The target is glutathione peroxidase from Polynucleobacter.

Target sequence: MTFPRLQDEAPQNLCQYQSKVIMVVNTASFCGFSSQYEGLEKIYAKYQDQGFVVLGFPSNDFGHQEPGSNKAIADVCKNTYDVKFPMFAKSVVSGNNPNPLFKMLIAKTGTTPKWNFYKYSIDRNGNAIASFGSMTKPTSSSITNKIEKLLGEKVQ

Starting binder sequence: DEEALSDLRELLEDLIEELRENLEDAEEYRAELDNMYRYYMENYGDDPEIRRMFEIYYALFDEIVSQ

Backbone model:
Amino acid sequence: MTFPRLQDEAPQNLCQYQSKVIMVVNTASFCGFSSQYEGLEKIYAKYQDQGFVVLGFPSNDFGHQEPGSNKAIADVCKNTYDVKFPMFAKSVVSGNNPNPLFKMLIAKTGTTPKWNFYKYSIDRNGNAIASFGSMTKPTSSSITNKIEKLLGEKVQ
Amino acid sequence: DEEALSDLRELLEDLIEELRENLEDAEEYRAELDNMYRYYMENYGDDPEIRRMFEIYYALFDEIVSQ
């Protein structure tokens, strides 16, 4: 799967994250949960050297909370939250025609995003393993325990 | 709409659960409750079950933070 990078829309092949534990998050700059960018950055920094990555997918699907251009979104991520994990161009993540990654995540987990900041974990073998709702903080034990478990599993 | 009501119940139950565990973040949770309310009223404002659910959860929110 290939998605445009948030900052410049350069195509990014997700195969570059092969063998990593991945957390995919649908984001919105003006959501009341936008402080979760800080928590997402904390877990990225903590686990990155063990093979963990966060992939952020901005969307205006819920509450009209991501209305701006990709440039405006990138400015908020950099200037307000100092986000260092990969972010992608704004896309649709719900409804009848979600982007191909979210279509796969929804099919495999049985969970469609119902609001901003849903989180999906993918193991080292590319299997979508779990989802976490908007209200679950990125630094919660339910998330960090899952990350640590998946990081300890071998590639098959 | 039964699916919309089910989704809303799940969101609001999760919000209340997190609020109880994270009272210091009450302003953040309240802001997002208000955003959910606006979104659902725009799309489902004629559904009395959805309106009643918001009434119930706003009251519960206020009860929790008043402790």

All structures and binding outcomes described here are computational predictions, and none has been measured.

## Mutant 1: L11D and L15Y

The L11D and L15Y changes seem to hurt predicted binding badly, and the mutant cannot be placed reliably on the target. In the starting design, both leucines lie in helix 1, L11 against target K114 and W115, and L15 against target M135. Putting a charge and a bulky ring against these largely nonpolar surfaces could explain the loss. The starting design remains the incumbent.

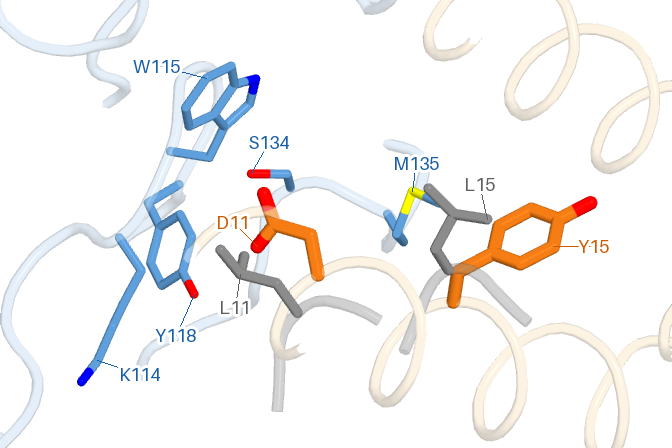
L11D and L15Y near target K114, W115 and M135, with old side chains gray, new ones orange and target residues blue. These views use one predicted model apiece and draw its polar contacts as dashes; only those that persist from model to model count as bonds in the text.

## Mutant 2: E32I and N35A

Together, E32I and N35A in helix 2 produce tighter predicted binding. Binder E32 touches target C31, F33 and W115 and hydrogen-bonds to W115 and the G32 backbone, whereas isoleucine simply rests against G32 and F33. Alanine keeps only a trace of binder N35's contact with target Q65. A nonpolar side chain may suit the surface around F33 better than a partly buried carboxylate, although neither mutation is tested alone. Both are carried forward.

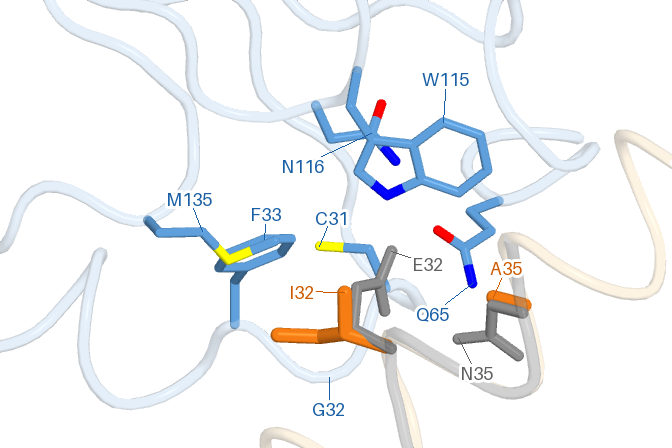
E32I and N35A beside target G32, F33, Q65 and W115.

## Mutant 3: L11F and E42N

The L11F, E42N form performs far worse than the incumbent in the prediction, yielding no dependable complex. Phenylalanine preserves the hydrophobicity of binder L11 but may crowd target K114 and W115. In helix 2, asparagine may be too short to keep E42's hydrogen bond to target H64.

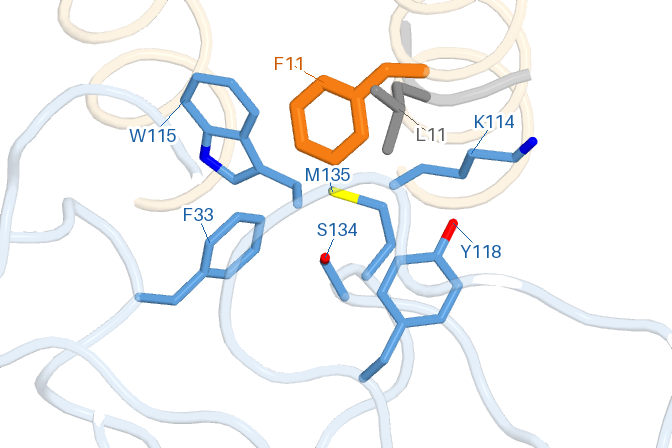
L11F near target K114 and W115.

## Mutant 4: L11Y and I32H

With L11Y and I32H, modelled binding drops sharply and the binder's position becomes uncertain. Another aromatic ring replaces the leucine facing target K114 and W115, while a polar imidazole replaces the isoleucine on target G32 and F33. Either could disrupt close nonpolar packing.

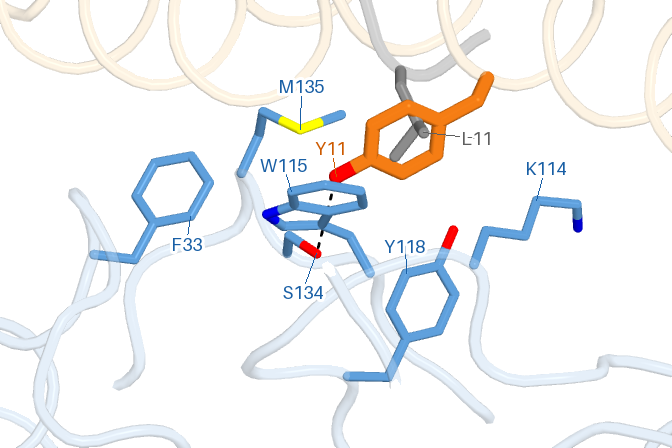
L11Y near target K114, W115 and Y118.

## Mutant 5: D14K and Y39S

The D14K, Y39S mutant is predicted to bind far more weakly, with no trustworthy binding mode. In the incumbent, helix 1 residue D14 touches target M135, and helix 2 residue Y39 spans target F62, G63 and W115. Serine cannot cover that area, although the charge reversal at binder position 14 may also contribute.

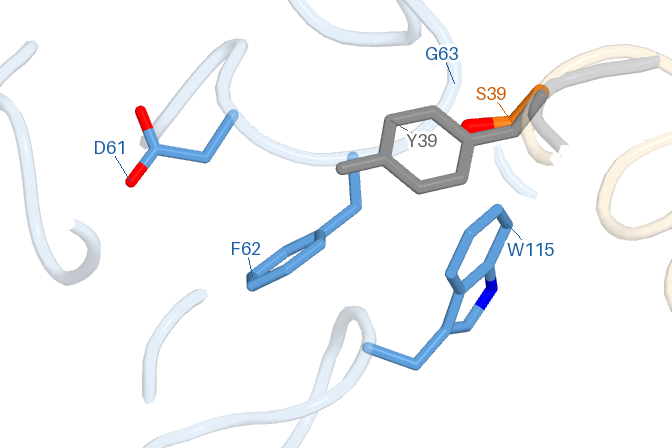
Y39S laid onto the earlier design's pose, near target F62, G63 and W115.

## Mutant 6: L15M and I32V

The L15M and I32V changes seem to help predicted binding. Methionine keeps the leucine's contact with target M135, and valine holds target F33 while releasing G32. Elsewhere, binder M36 reaches target M135, N22 settles against target K137, and E28 gains a hydrogen bond to the target S34 backbone. The flexible methionine and smaller valine may let the helices seat more closely. Both enter the incumbent.

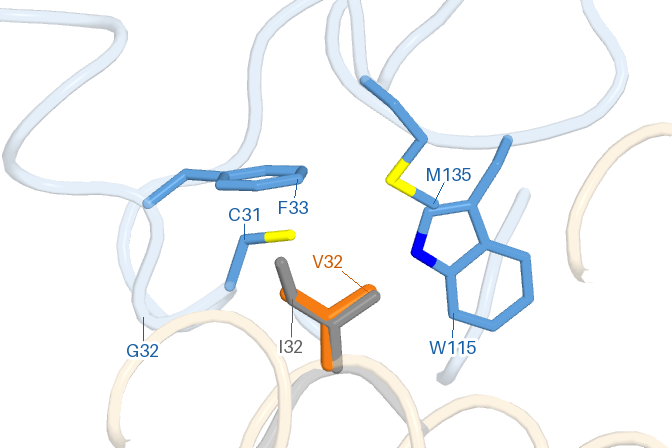
I32V near target G32, F33 and W115.

## Mutant 7: D14V and Y39V

D14V with Y39V produces much weaker predicted binding and no convincing complex. Valine is nonpolar but lacks tyrosine's reach across target F62, G63 and W115. As in mutant 5, losing the ring is a plausible cause, but it is confounded with replacing binder D14 beside target M135.

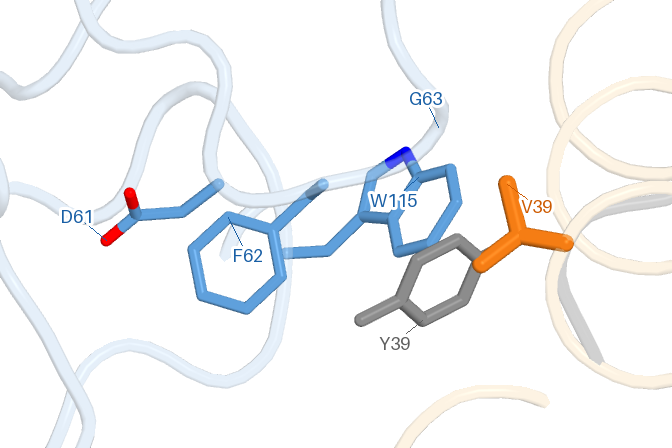
Y39V laid onto the earlier design's pose, near target F62, G63 and W115.

## Mutant 8: E18F and A35D

The E18F, A35D form outperforms the incumbent in the prediction. In helix 1, glutamate touches only target M135, whereas phenylalanine covers both M135 and T136, plausibly a better match for the methionine's nonpolar side chain. Aspartate turns the alanine's marginal contact with target Q65 into packing and a hydrogen bond. Binder Y29 also regains contact with target F33, while N22 leaves target K137. Both mutations are kept, their separate contributions unresolved.

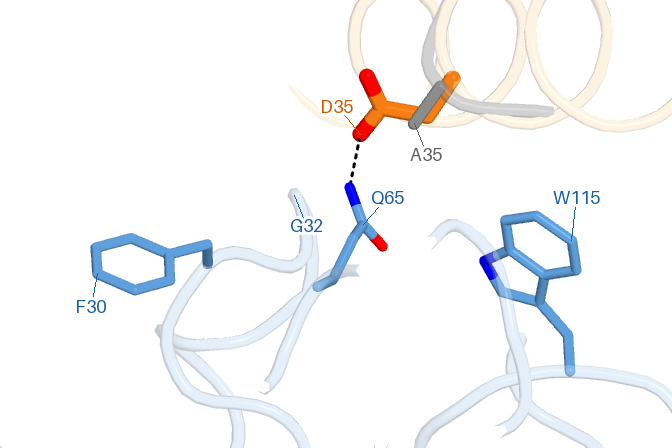
A35D near target G32, Q65 and W115.

## Mutant 9: M36V

With M36V, modelled binding holds about steady. Both side chains lie against target W115 from helix 2, suggesting that a smaller hydrophobic residue suffices here. Binder E10 and L11 lose packing against target K114, while L11 gains target M135. The incumbent retains M36.

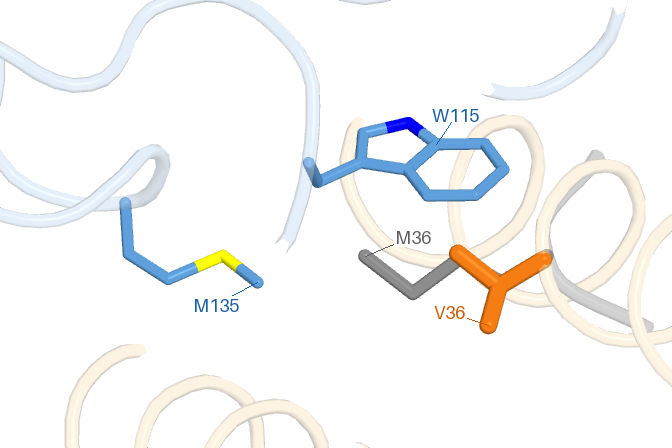
M36V beside target W115 and M135.

## Mutant 10: D14A and E42R

The D14A, E42R mutant is predicted to bind less well than the incumbent. Alanine only grazes target M135, which the aspartate contacts. Arginine loses the glutamate's hydrogen bond to target H64 and scarcely meets that residue, and binder Y39 loses H64 too. The histidine may prefer an acidic partner, but the truncation at binder position 14 could also matter. Neither mutation is kept.

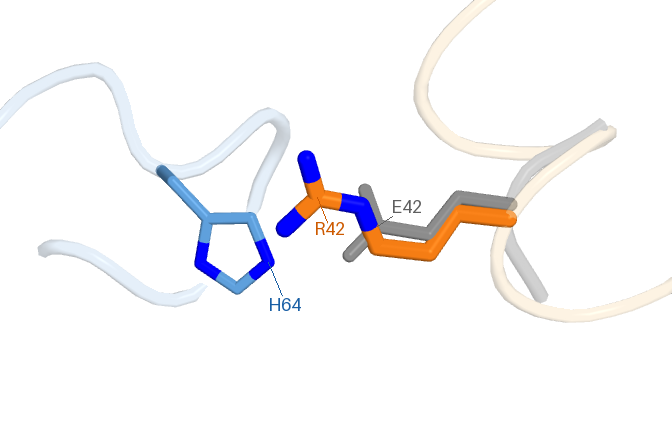
E42R beside target H64.

## Mutant 11: D7R and Y29V

The D7R and Y29V changes seem to hurt predicted binding severely, leaving the docking unresolved. Binder D7 in helix 1 lies against target K114, where arginine would bring like charges together. Y29 in helix 2 bridges target F33 and M135, a span that valine probably cannot cover.

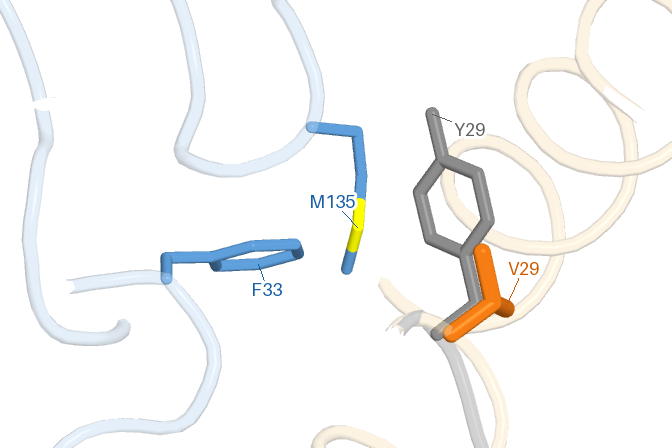
Y29V laid onto the earlier design's pose, near target F33 and M135.

## Mutant 12: M15L and F18E

Restoring two starting residues through M15L and F18E produces weaker predicted binding. Both still touch target M135, but binder position 18 loses target T136, and Y29 loses M135. New contacts from binder D35 to the target G32 backbone and from M36 to M135 evidently do not compensate. This supports keeping M15 and F18 as a pair without showing which matters more.

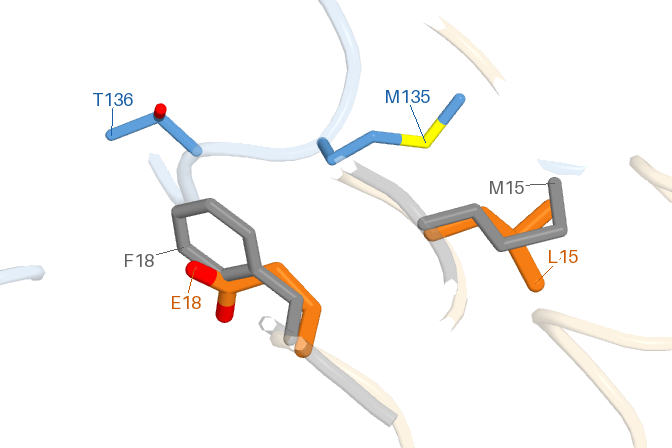
F18E and M15L beside target M135 and T136.

## Mutant 13: L11A and Y39R

The L11A, Y39R form falls far below the incumbent in predicted binding and finds no well-defined position. Incumbent Y39 hydrogen-bonds to the target D61 backbone and lies across G63, H64 and W115, a fit that flexible, charged arginine may not reproduce. Alanine removes most of the side chain with which binder L11 meets target K114 and W115, so two supports for W115 change at once.

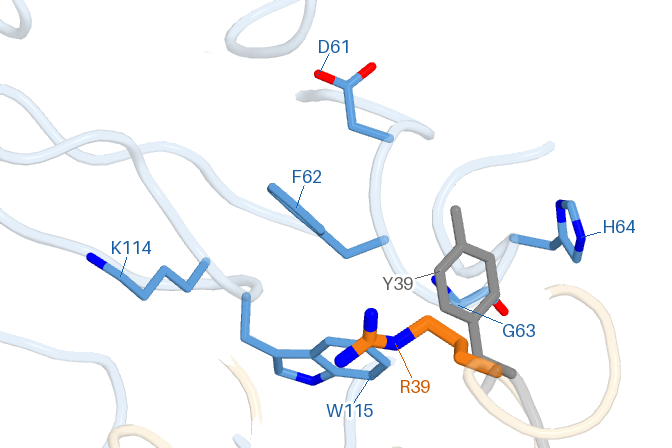
Y39R laid onto the earlier design's pose, near target D61, G63, H64 and W115.

## Mutant 14: E10R and V32L

With E10R and V32L, modelled binding drops steeply and no credible arrangement emerges. Binder E10 in helix 1 forms a salt bridge with target K114, which arginine would replace with repulsion. Leucine may also fit target G32 and F33 less well than the β-branched valine and isoleucine, although the charge reversal could suffice to explain the result.

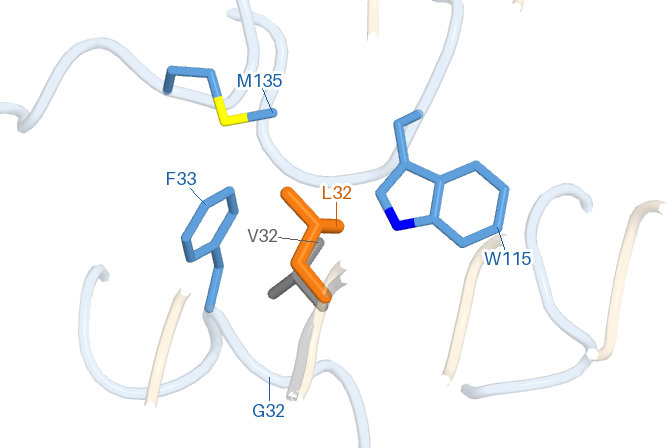
V32L near target G32, F33 and W115.

## Mutant 15: E28H and D35Y

The E28H, D35Y mutant is predicted to bind much less well, and its placement is unreliable. In the incumbent, helix 2 residue E28 touches target F33 and hydrogen-bonds to target S35, while binder D35 hydrogen-bonds to target Q65. Tyrosine may be too large for a site that accommodates asparagine, alanine and aspartate. The histidine's share of the effect is unknown.

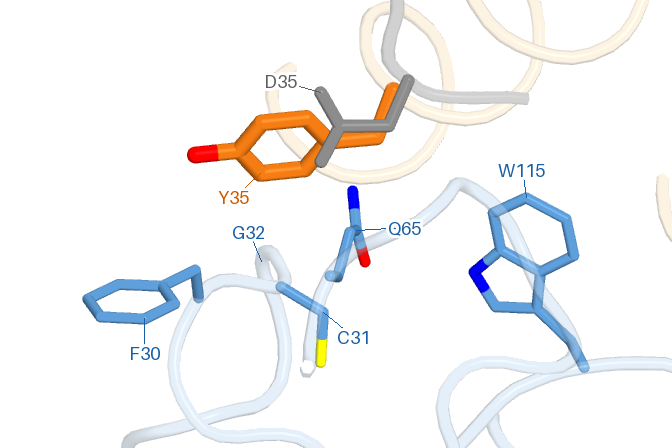
D35Y near target G32, Q65 and W115.

## Mutant 16: E28L

The E28L change seems to help predicted binding. Leucine gives up the hydrogen bond to target S35, keeps contact with F33 and adds G32. Binder D35 loses packing against target Q65 but retains its hydrogen bond. Because this mutation is made alone, the gain is attributable to it, and nonpolar coverage here appears to outweigh the lost polar contact. L28 is carried forward.

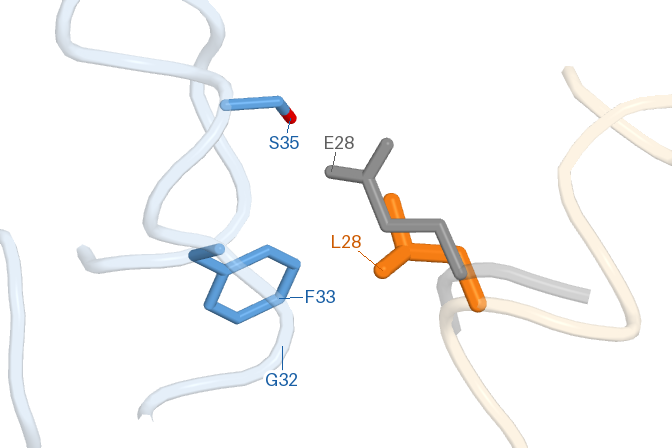
E28L beside target G32, F33 and S35.

## Final design and target preferences

Mutant 16 is the best design overall. It carries L15M, E18F, E28L, E32V and N35D, and is predicted to bind far better than the starting design, with a confidently modelled interface.

Final binder sequence: DEEALSDLRELLEDMIEFLRENLEDAELYRAVLDDMYRYYMENYGDDPEIRRMFEIYYALFDEIVSQ

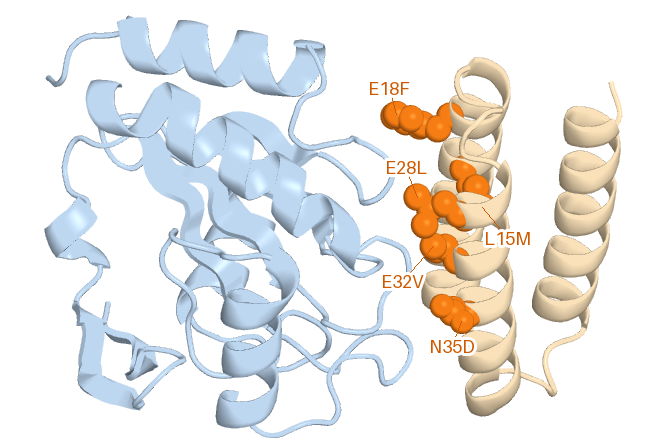
The whole final complex, with the target pale blue, the binder pale orange and side chains that differ from the start shown as orange spheres.

The predictions favor hydrophobic coverage of the target's loops by two binder helices. Target G32 and F33 are best served by binder L28 and a compact V32, with aromatic Y29 bridging F33 and M135. Binder M15 and F18 cover target M135, with the ring extending to T136. Target W115 is met by binder L11, Y39 and a nonpolar residue at position 36, where methionine and valine perform similarly.

Around this core, the favored design uses acidic side chains: binder D7 and E10 at target K114, D25 at K137, D35 at Q65 and E42 at H64.

The predictions argue against positive charge facing target K114 or H64, a bulky residue at binder position 35, shortening Y29, and replacing L11 or Y39. These cautions all come from double mutants, so they mark risks rather than individually established requirements.